# Shaping a nanobody interface against a DUF4019 protein

The site considered here, on a bacterial DUF4019 domain-containing protein, combines helices, a strand and loops, and mixes nonpolar side chains with charged and hydrogen-bonding groups. The chemical problem is to cover this uneven surface while compensating polar groups for the water they lose.

Target sequence: MNEHDGQVDEARAAAEAWLAWVDRGDAHEAWRRASELFRRMVSEEKWRESLERAQLPVGRAVSRTFRSGTYTTELPGAPDGEYVVLEYATTFERKRNGVETVTMQREADGEWRLSGYYIR

Starting nanobody: QVQLVESGGRLVQTGGSLRLSCAASGDTFSIERMGWFRQAPGKEREFVAAIPVSGDSTYYADSVAGRFTISRDNAKNTVALQMNSLKPEDTAIYYCAAAEHPFLFGYWDYWGQGTQVTVSS

Predicted starting complex, target first:
Amino acid sequence: MNEHDGQVDEARAAAEAWLAWVDRGDAHEAWRRASELFRRMVSEEKWRESLERAQLPVGRAVSRTFRSGTYTTELPGAPDGEYVVLEYATTFERKRNGVETVTMQREADGEWRLSGYYIR
Amino acid sequence: QVQLVESGGRLVQTGGSLRLSCAASGDTFSIERMGWFRQAPGKEREFVAAIPVSGDSTYYADSVAGRFTISRDNAKNTVALQMNSLKPEDTAIYYCAAAEHPFLFGYWDYWGQGTQVTVSS
């Protein structure tokens, strides 16, 4: 059992709750529920534009399988803190072998919140 | 392809000020963020400051907040770091970085070669 399996499980649960907003097409709630770091660096308008641009070629997520979660306190290029980088194998309507990378950050209140999202 | 070149690093006294500059060239229209990082001898590279190409927000590591200011001149594709109230623990190689992805704070696509800042007692 890895030392951080508990944190990864908590972050994964929070990530999947967050992904549900994206899957519903509710970009506003997805942004509002993200971390303060994310919200300060990415305006809601830029979030909507960038998400739409990322989603257009692939369509809606059809199914999603958890692949891995990596806990780290040192994420290169980010402020110090607690992070979990999660990867999912995701079938989209127009891409069968997609990957979603979701980065969760533990905030001062102890909650895990979204600080990164990428579709490839 | 983007190239980043830092300048301005030098030796300064504790309490002093220094301004670093970073010039970006090449295919820069795809850049979404720029930032500064530093690496002290024997330590991991750490985040210092970031600024998005669009939007108004800046973000700083706690260790430099209130002392350092990041700024950007999009017309000249440059980013600067004004460093005030310098301390010996600010001694490091300072790297400019740029990212094409607004959402992946741990992923920076381009890095400069670095400029040395040394703060003496």

All structures and outcomes are computed, and none has experimental support. Numbering is sequential along each chain and follows no antibody scheme. Each design mutates the parent sequence, meaning the best design so far.

## The binding loops CDR2 and CDR3

The starting binder cannot be placed reliably on the target, so its contacts are unknown. With p.Phe103Met/p.Trp108Arg in CDR3, it is predicted to bind worse. Its placement stays uncertain, leaving no contacts to explain the loss.

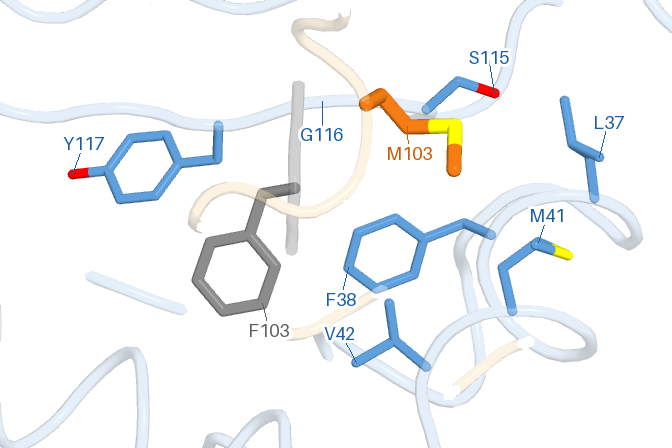
The p.Phe103Met site, with the old side chain gray, the new orange, and target residues including Phe38, Val42 and Tyr117 blue. Each close-up shows one of several predicted models, with close polar atoms joined by dashes; some don't hold up in repeat predictions, and the text doesn't count them.

The next design, p.Ile51Thr/p.Pro102Phe/p.Phe105Arg, alters both loops. It counts as a loss for predicted binding, again without a dependable structure to interpret.

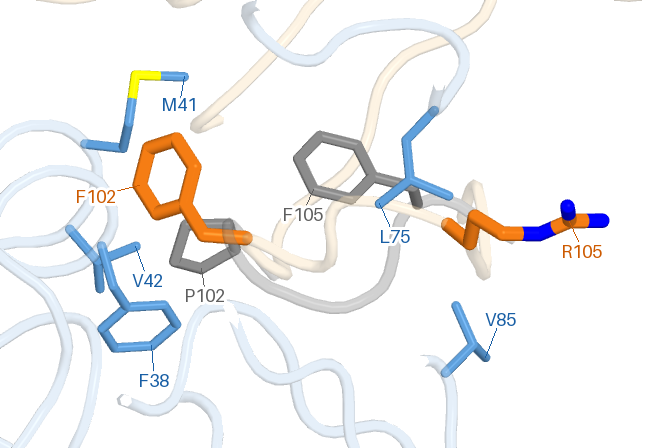
The p.Pro102Phe/p.Phe105Arg sites near target Phe38, Met41 and Leu75, with the old binder laid onto the new pose.

As for p.Tyr59Met in CDR2, predicted binding ends up about as before. Met59 is modelled against target Leu37, Met41 and Pro79, a chemically suitable nonpolar patch, but the mutation is not kept.

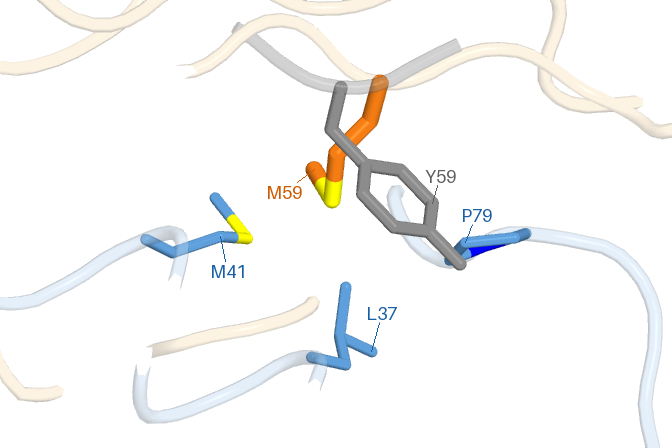
The p.Tyr59Met site with target Leu37, Met41 and Pro79.

The p.Ser57Thr/p.Phe105Leu change adds a methyl group to CDR2 and removes a ring from CDR3. It seems to do little to predicted binding, and the binder's position remains unresolved.

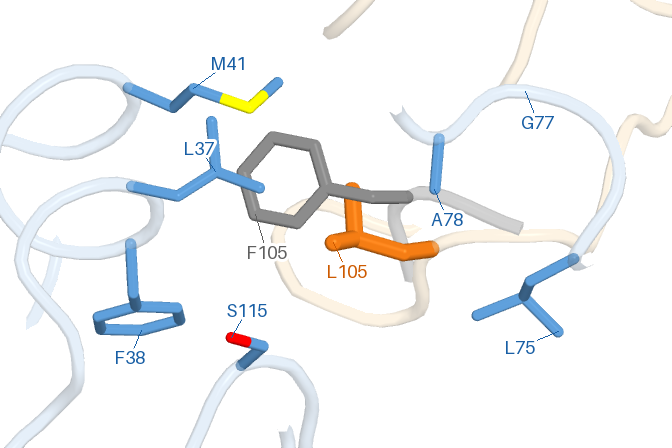
The p.Phe105Leu site with target Leu37, Phe38, Met41 and Leu75.

What p.Phe105Leu does alone is leave predicted binding essentially unchanged. No reliable complex emerges, and the starting nanobody remains the parent sequence.

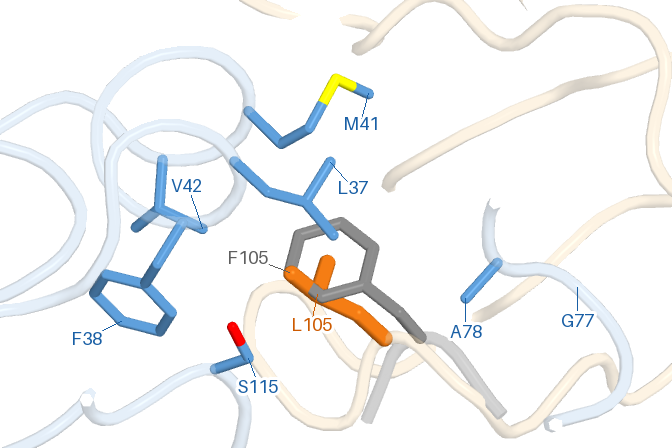
The p.Phe105Leu site with target Phe38, Met41, Val42 and Ala78.

## The target's Arg40–Lys46 segment and Tyr118

With p.Pro52Ser/p.Gly55Asn/p.Tyr107Arg in place, the binder is predicted to bind better, and all three mutations are carried forward. Ser52 rests on target Met41 and hydrogen-bonds to its backbone, Asn55 bonds to the backbone of target Arg40, and Arg107 grazes target Tyr118. The two hydrogen bonds plausibly anchor CDR2, although no mutation is tested alone.

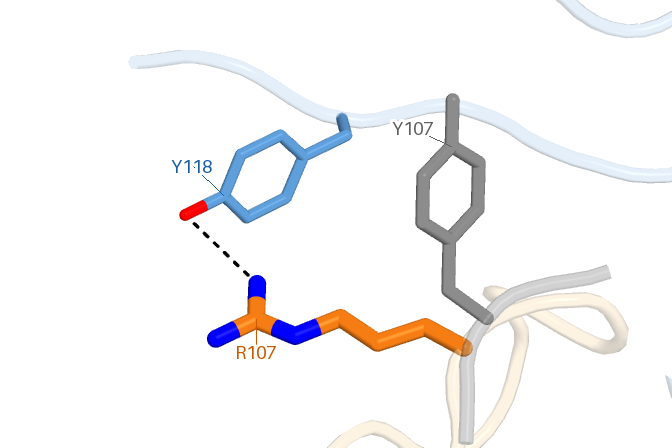
The p.Tyr107Arg site beside target Tyr118.

In p.Tyr59Phe/p.Arg107Leu, the outgoing tyrosine lies against target Leu37 and Pro79, and the arginine only brushes target Tyr118. The pair ranks as a setback for predicted binding. Phe59 keeps both contacts and Leu107 settles on Tyr118, but binder Phe103 loses target Phe38, Val42 and Trp47. That loss may outweigh the packing gained elsewhere.

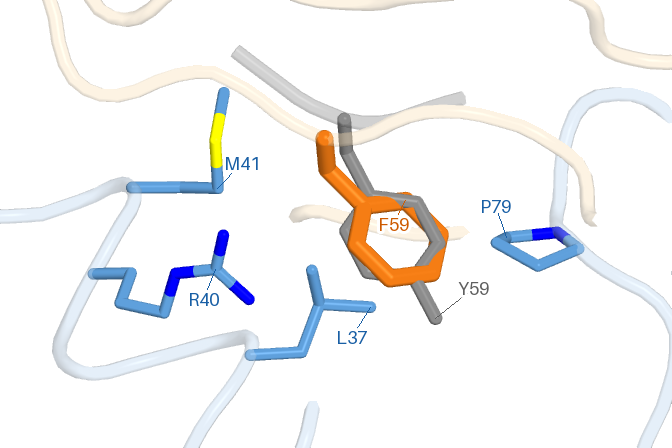
The p.Tyr59Phe site with target Leu37, Arg40, Met41 and Pro79.

Binder Ser54 just reaches target Lys46, while Gly106 skims target Leu75 and Pro76. Given p.Ser54Asp/p.Gly106Ser, the binder ends up with better predicted binding and becomes the parent sequence. Asp54 hydrogen-bonds to target Ser43 and lies against Lys46, Ser106 meets Leu75, and binder Tyr59 gains a hydrogen bond to the backbone of target Gly77. A carboxylate should suit a neighboring hydroxyl and lysine, though either mutation could be responsible.

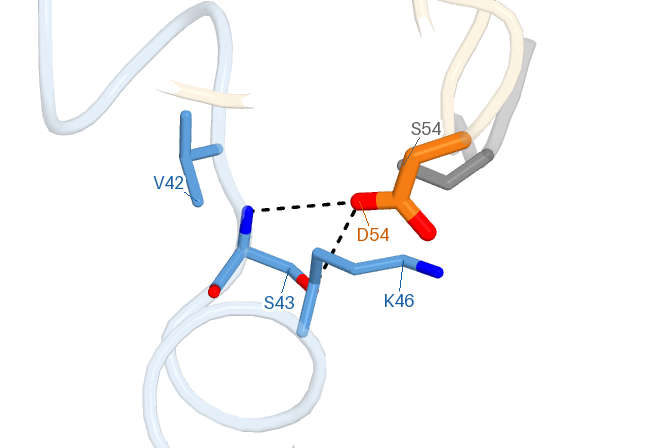
The p.Ser54Asp site with target Val42, Ser43 and Lys46.

The p.Ser52Arg change replaces the serine bonded to the backbone of target Met41. It seems to hurt predicted binding severely. The binder can no longer be placed reliably, suggesting that arginine is too long for this close approach.

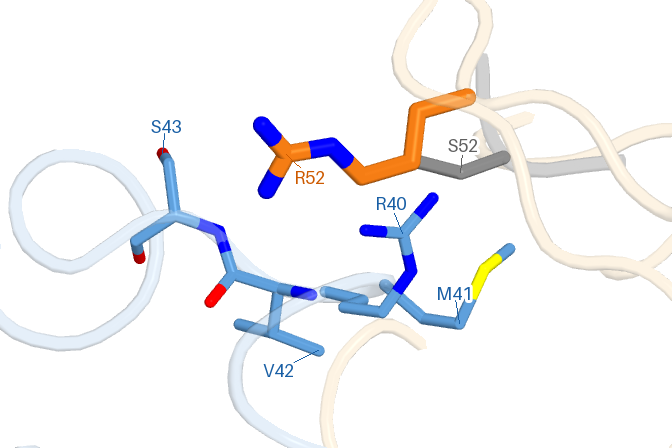
The p.Ser52Arg site with target Arg40, Met41, Val42 and Ser43.

## The nonpolar surface around target Leu37 and Phe38

Binder Ser57 contacts target Arg40 and Met41, bonding to the Arg40 backbone. Tyr59 spans target Leu37, Met41 and Gly77 through Pro79. What p.Ser57Tyr/p.Tyr59Leu does is reduce predicted binding. Tyr57 preserves the packing, but both positions lose their hydrogen bonds, Leu59 misses Gly77 and Ala78, and binder Thr58 loses its bond to Arg40. New contacts from binder Pro102 apparently cannot compensate.

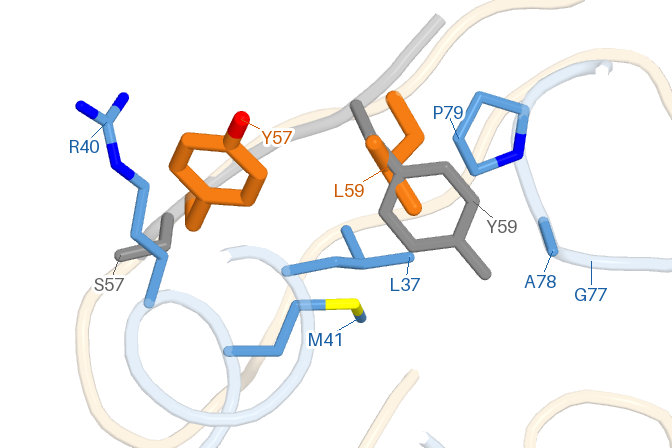
The p.Ser57Tyr/p.Tyr59Leu sites with target Leu37, Arg40, Met41 and Pro79.

With p.Tyr59Gln replacing that same tyrosine, the binder is expected to bind worse. Gln59 hydrogen-bonds to target Arg40 and retains Leu37 and Pro79, but gives up Met41, Gly77 and Ala78. A polar amide probably covers this patch poorly.

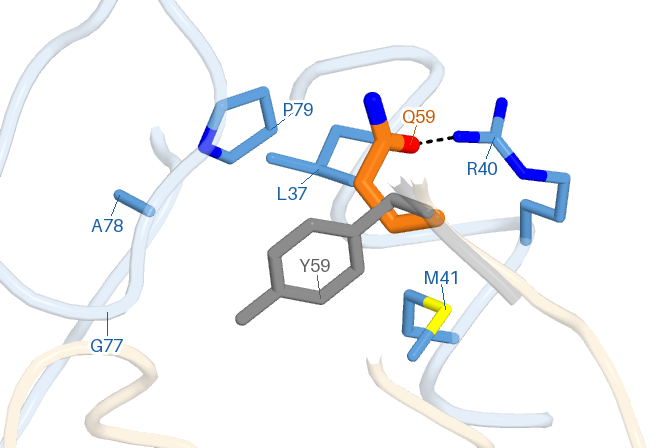
The p.Tyr59Gln site with target Leu37, Arg40, Ala78 and Pro79.

The mutation p.Phe103Leu removes a ring lodged among target Phe38, Val42, Trp47, Ser50 and Tyr117. It counts as a gain for predicted binding and is kept. Leu103 retains the first four contacts and the backbone-to-backbone hydrogen bond with Tyr117. The smaller side chain may fit more comfortably, but the contacts alone do not explain the gain.

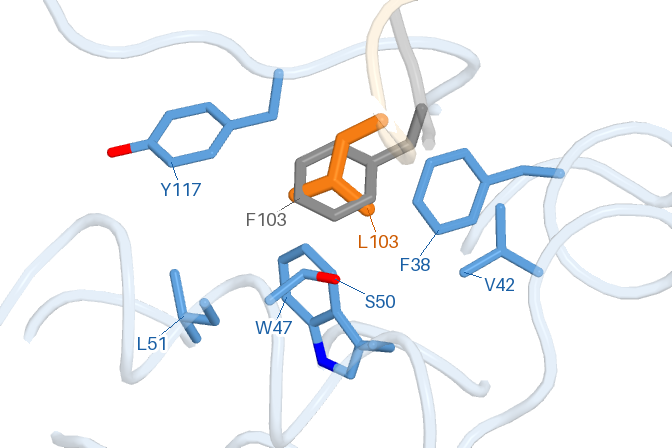
The p.Phe103Leu site among target Phe38, Val42, Trp47 and Tyr117.

## The target's Leu75–Pro79 loop and neighboring contacts

Binder Arg33, in CDR1, touches target Met41, the Thr58 backbone bonds to target Arg40, and Ser106 meets target Leu75. Under p.Arg33Gly/p.Thr58Ile/p.Ser106Gly, predicted binding ends up far worse. No dependable placement survives. Two new glycines may loosen the loops, but the cause cannot be assigned.

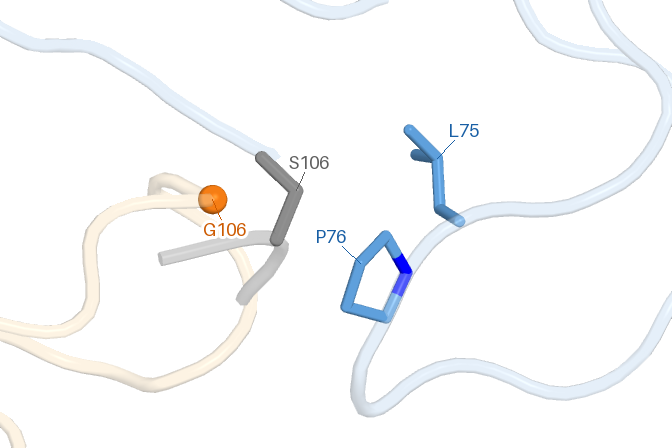
The p.Ser106Gly site with target Leu75 and Pro76.

The p.Thr58Ser/p.Leu104Ser change trims the same threonine and replaces a leucine resting on target Tyr118. It seems to help predicted binding, and both mutations join the parent sequence. Ser58 keeps the backbone bond to target Arg40, while Ser104 scarcely reaches Tyr118. These contacts offer no clear reason for the improvement.

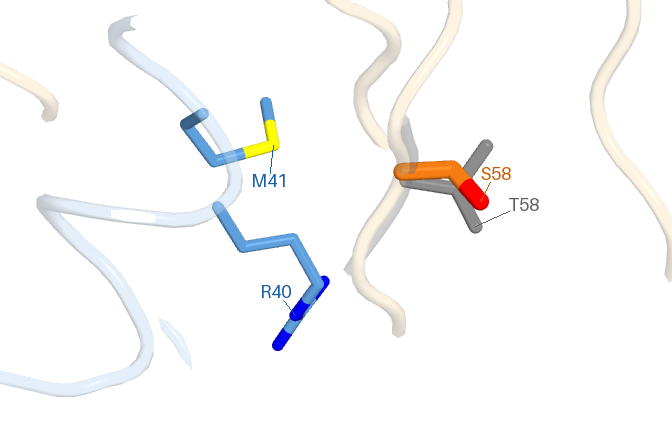
The p.Thr58Ser site with target Arg40 and Met41.

Binder Asp54 engages target Ser43 and Lys46, and Ser106 still touches target Leu75. The effect of p.Asp54Tyr/p.Ser106Asn is to reduce predicted binding sharply. Asn106 keeps its contact, but Tyr54 finds no steady partner and binder Phe105 loses target Val42. Removal of the carboxylate is a plausible cause, though it is not isolated.

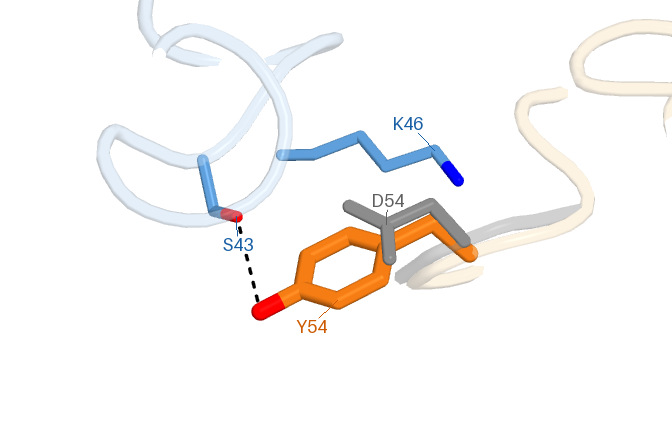
The p.Asp54Tyr site with target Ser43 and Lys46.

The mutation p.Tyr59Met now recurs, replacing a tyrosine that covers target Leu37, Met41 and Gly77 through Pro79 and bonds to Gly77. With it in place, the binder is predicted to bind better and becomes the parent sequence. Met59 gives up Gly77 but, unlike leucine or glutamine, holds the other four residues. Binder Phe47 gains target Pro79, Asp54 bonds to the backbone of target Ser43, and Asp62 leaves target Asp80, shedding a hydrogen bond but also a like-charge encounter. Flexible nonpolar packing and reduced repulsion may both contribute. The earlier neutral result suggests that the benefit depends on the intervening mutations.

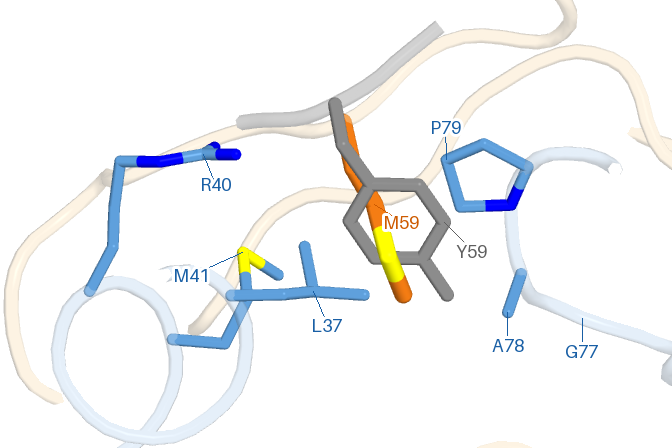
The p.Tyr59Met site with target Leu37, Met41, Ala78 and Pro79.

In this parent sequence, Ser52 bonds to target Met41, Ser106 touches target Leu75 and Pro76, and Arg107 lies against target Tyr118 and hydrogen-bonds to it. The design p.Ser52Tyr/p.Ser106Val/p.Arg107Leu ranks as a large loss for predicted binding. Tyr52 touches Met41 without bonding, Val106 keeps only Leu75, Leu107 has no stable contact, and binder Asp54 loses its bond to the backbone of target Ser43. The lost hydrogen bonds probably account for much of the decline.

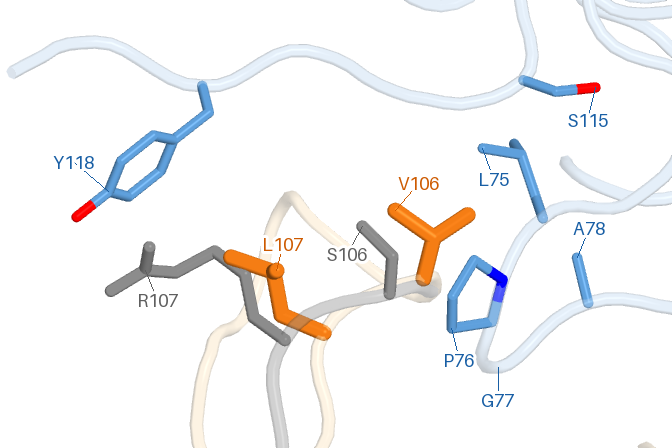
The p.Ser106Val/p.Arg107Leu sites with target Leu75, Pro76 and Tyr118.

## The assembled interface

The best design carries p.Pro52Ser/p.Ser54Asp/p.Gly55Asn/p.Thr58Ser/p.Tyr59Met/p.Phe103Leu/p.Leu104Ser/p.Gly106Ser/p.Tyr107Arg. Its interface is modelled with confidence, and it is predicted to bind far better than the starting nanobody.

Final sequence: QVQLVESGGRLVQTGGSLRLSCAASGDTFSIERMGWFRQAPGKEREFVAAISVDNDSSMYADSVAGRFTISRDNAKNTVALQMNSLKPEDTAIYYCAAAEHPLSFSRWDYWGQGTQVTVSS

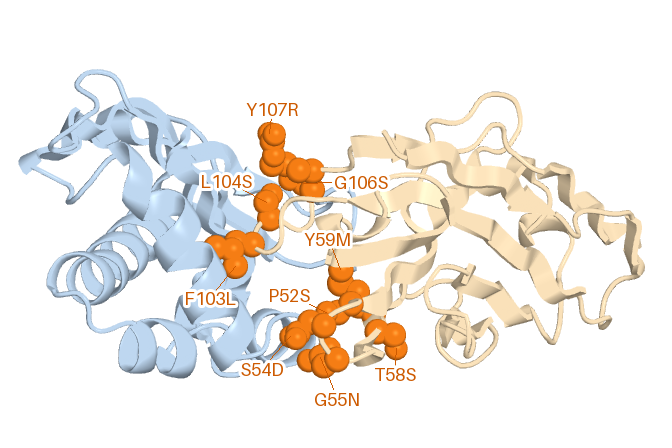
The final complex, with the target pale blue, the binder pale orange, and side chains that differ from the start as orange spheres.

The predictions favor nonpolar packing bordered by compact polar residues. Binder Leu103 sits against target Phe38 and Trp47 and bonds through its backbone to target Tyr117. Met59 and Phe105 both cover target Leu37, Met41 and Ala78, while the binder's framework residues Phe37 and Phe47 join its Trp108 around target Gly77.

In CDR2, the favored Ser52, Asn55 and Ser57 hydrogen-bond to the target backbone at Arg40 and Met41. Asp54 engages target Ser43 and Lys46, and that lysine also forms a salt bridge with binder Glu32. In CDR3, a small Ser106 meets target Leu75 and Pro76, and a long, polar Arg107 reaches target Tyr118.

The predictions disfavor bulky residues at binder position 52 and glutamine at 59. Less certainly, because they appear only in combination, they also disfavor tyrosine at 54 or 57, leucine or phenylalanine at 59, leucine at 107, and replacement of Ser106.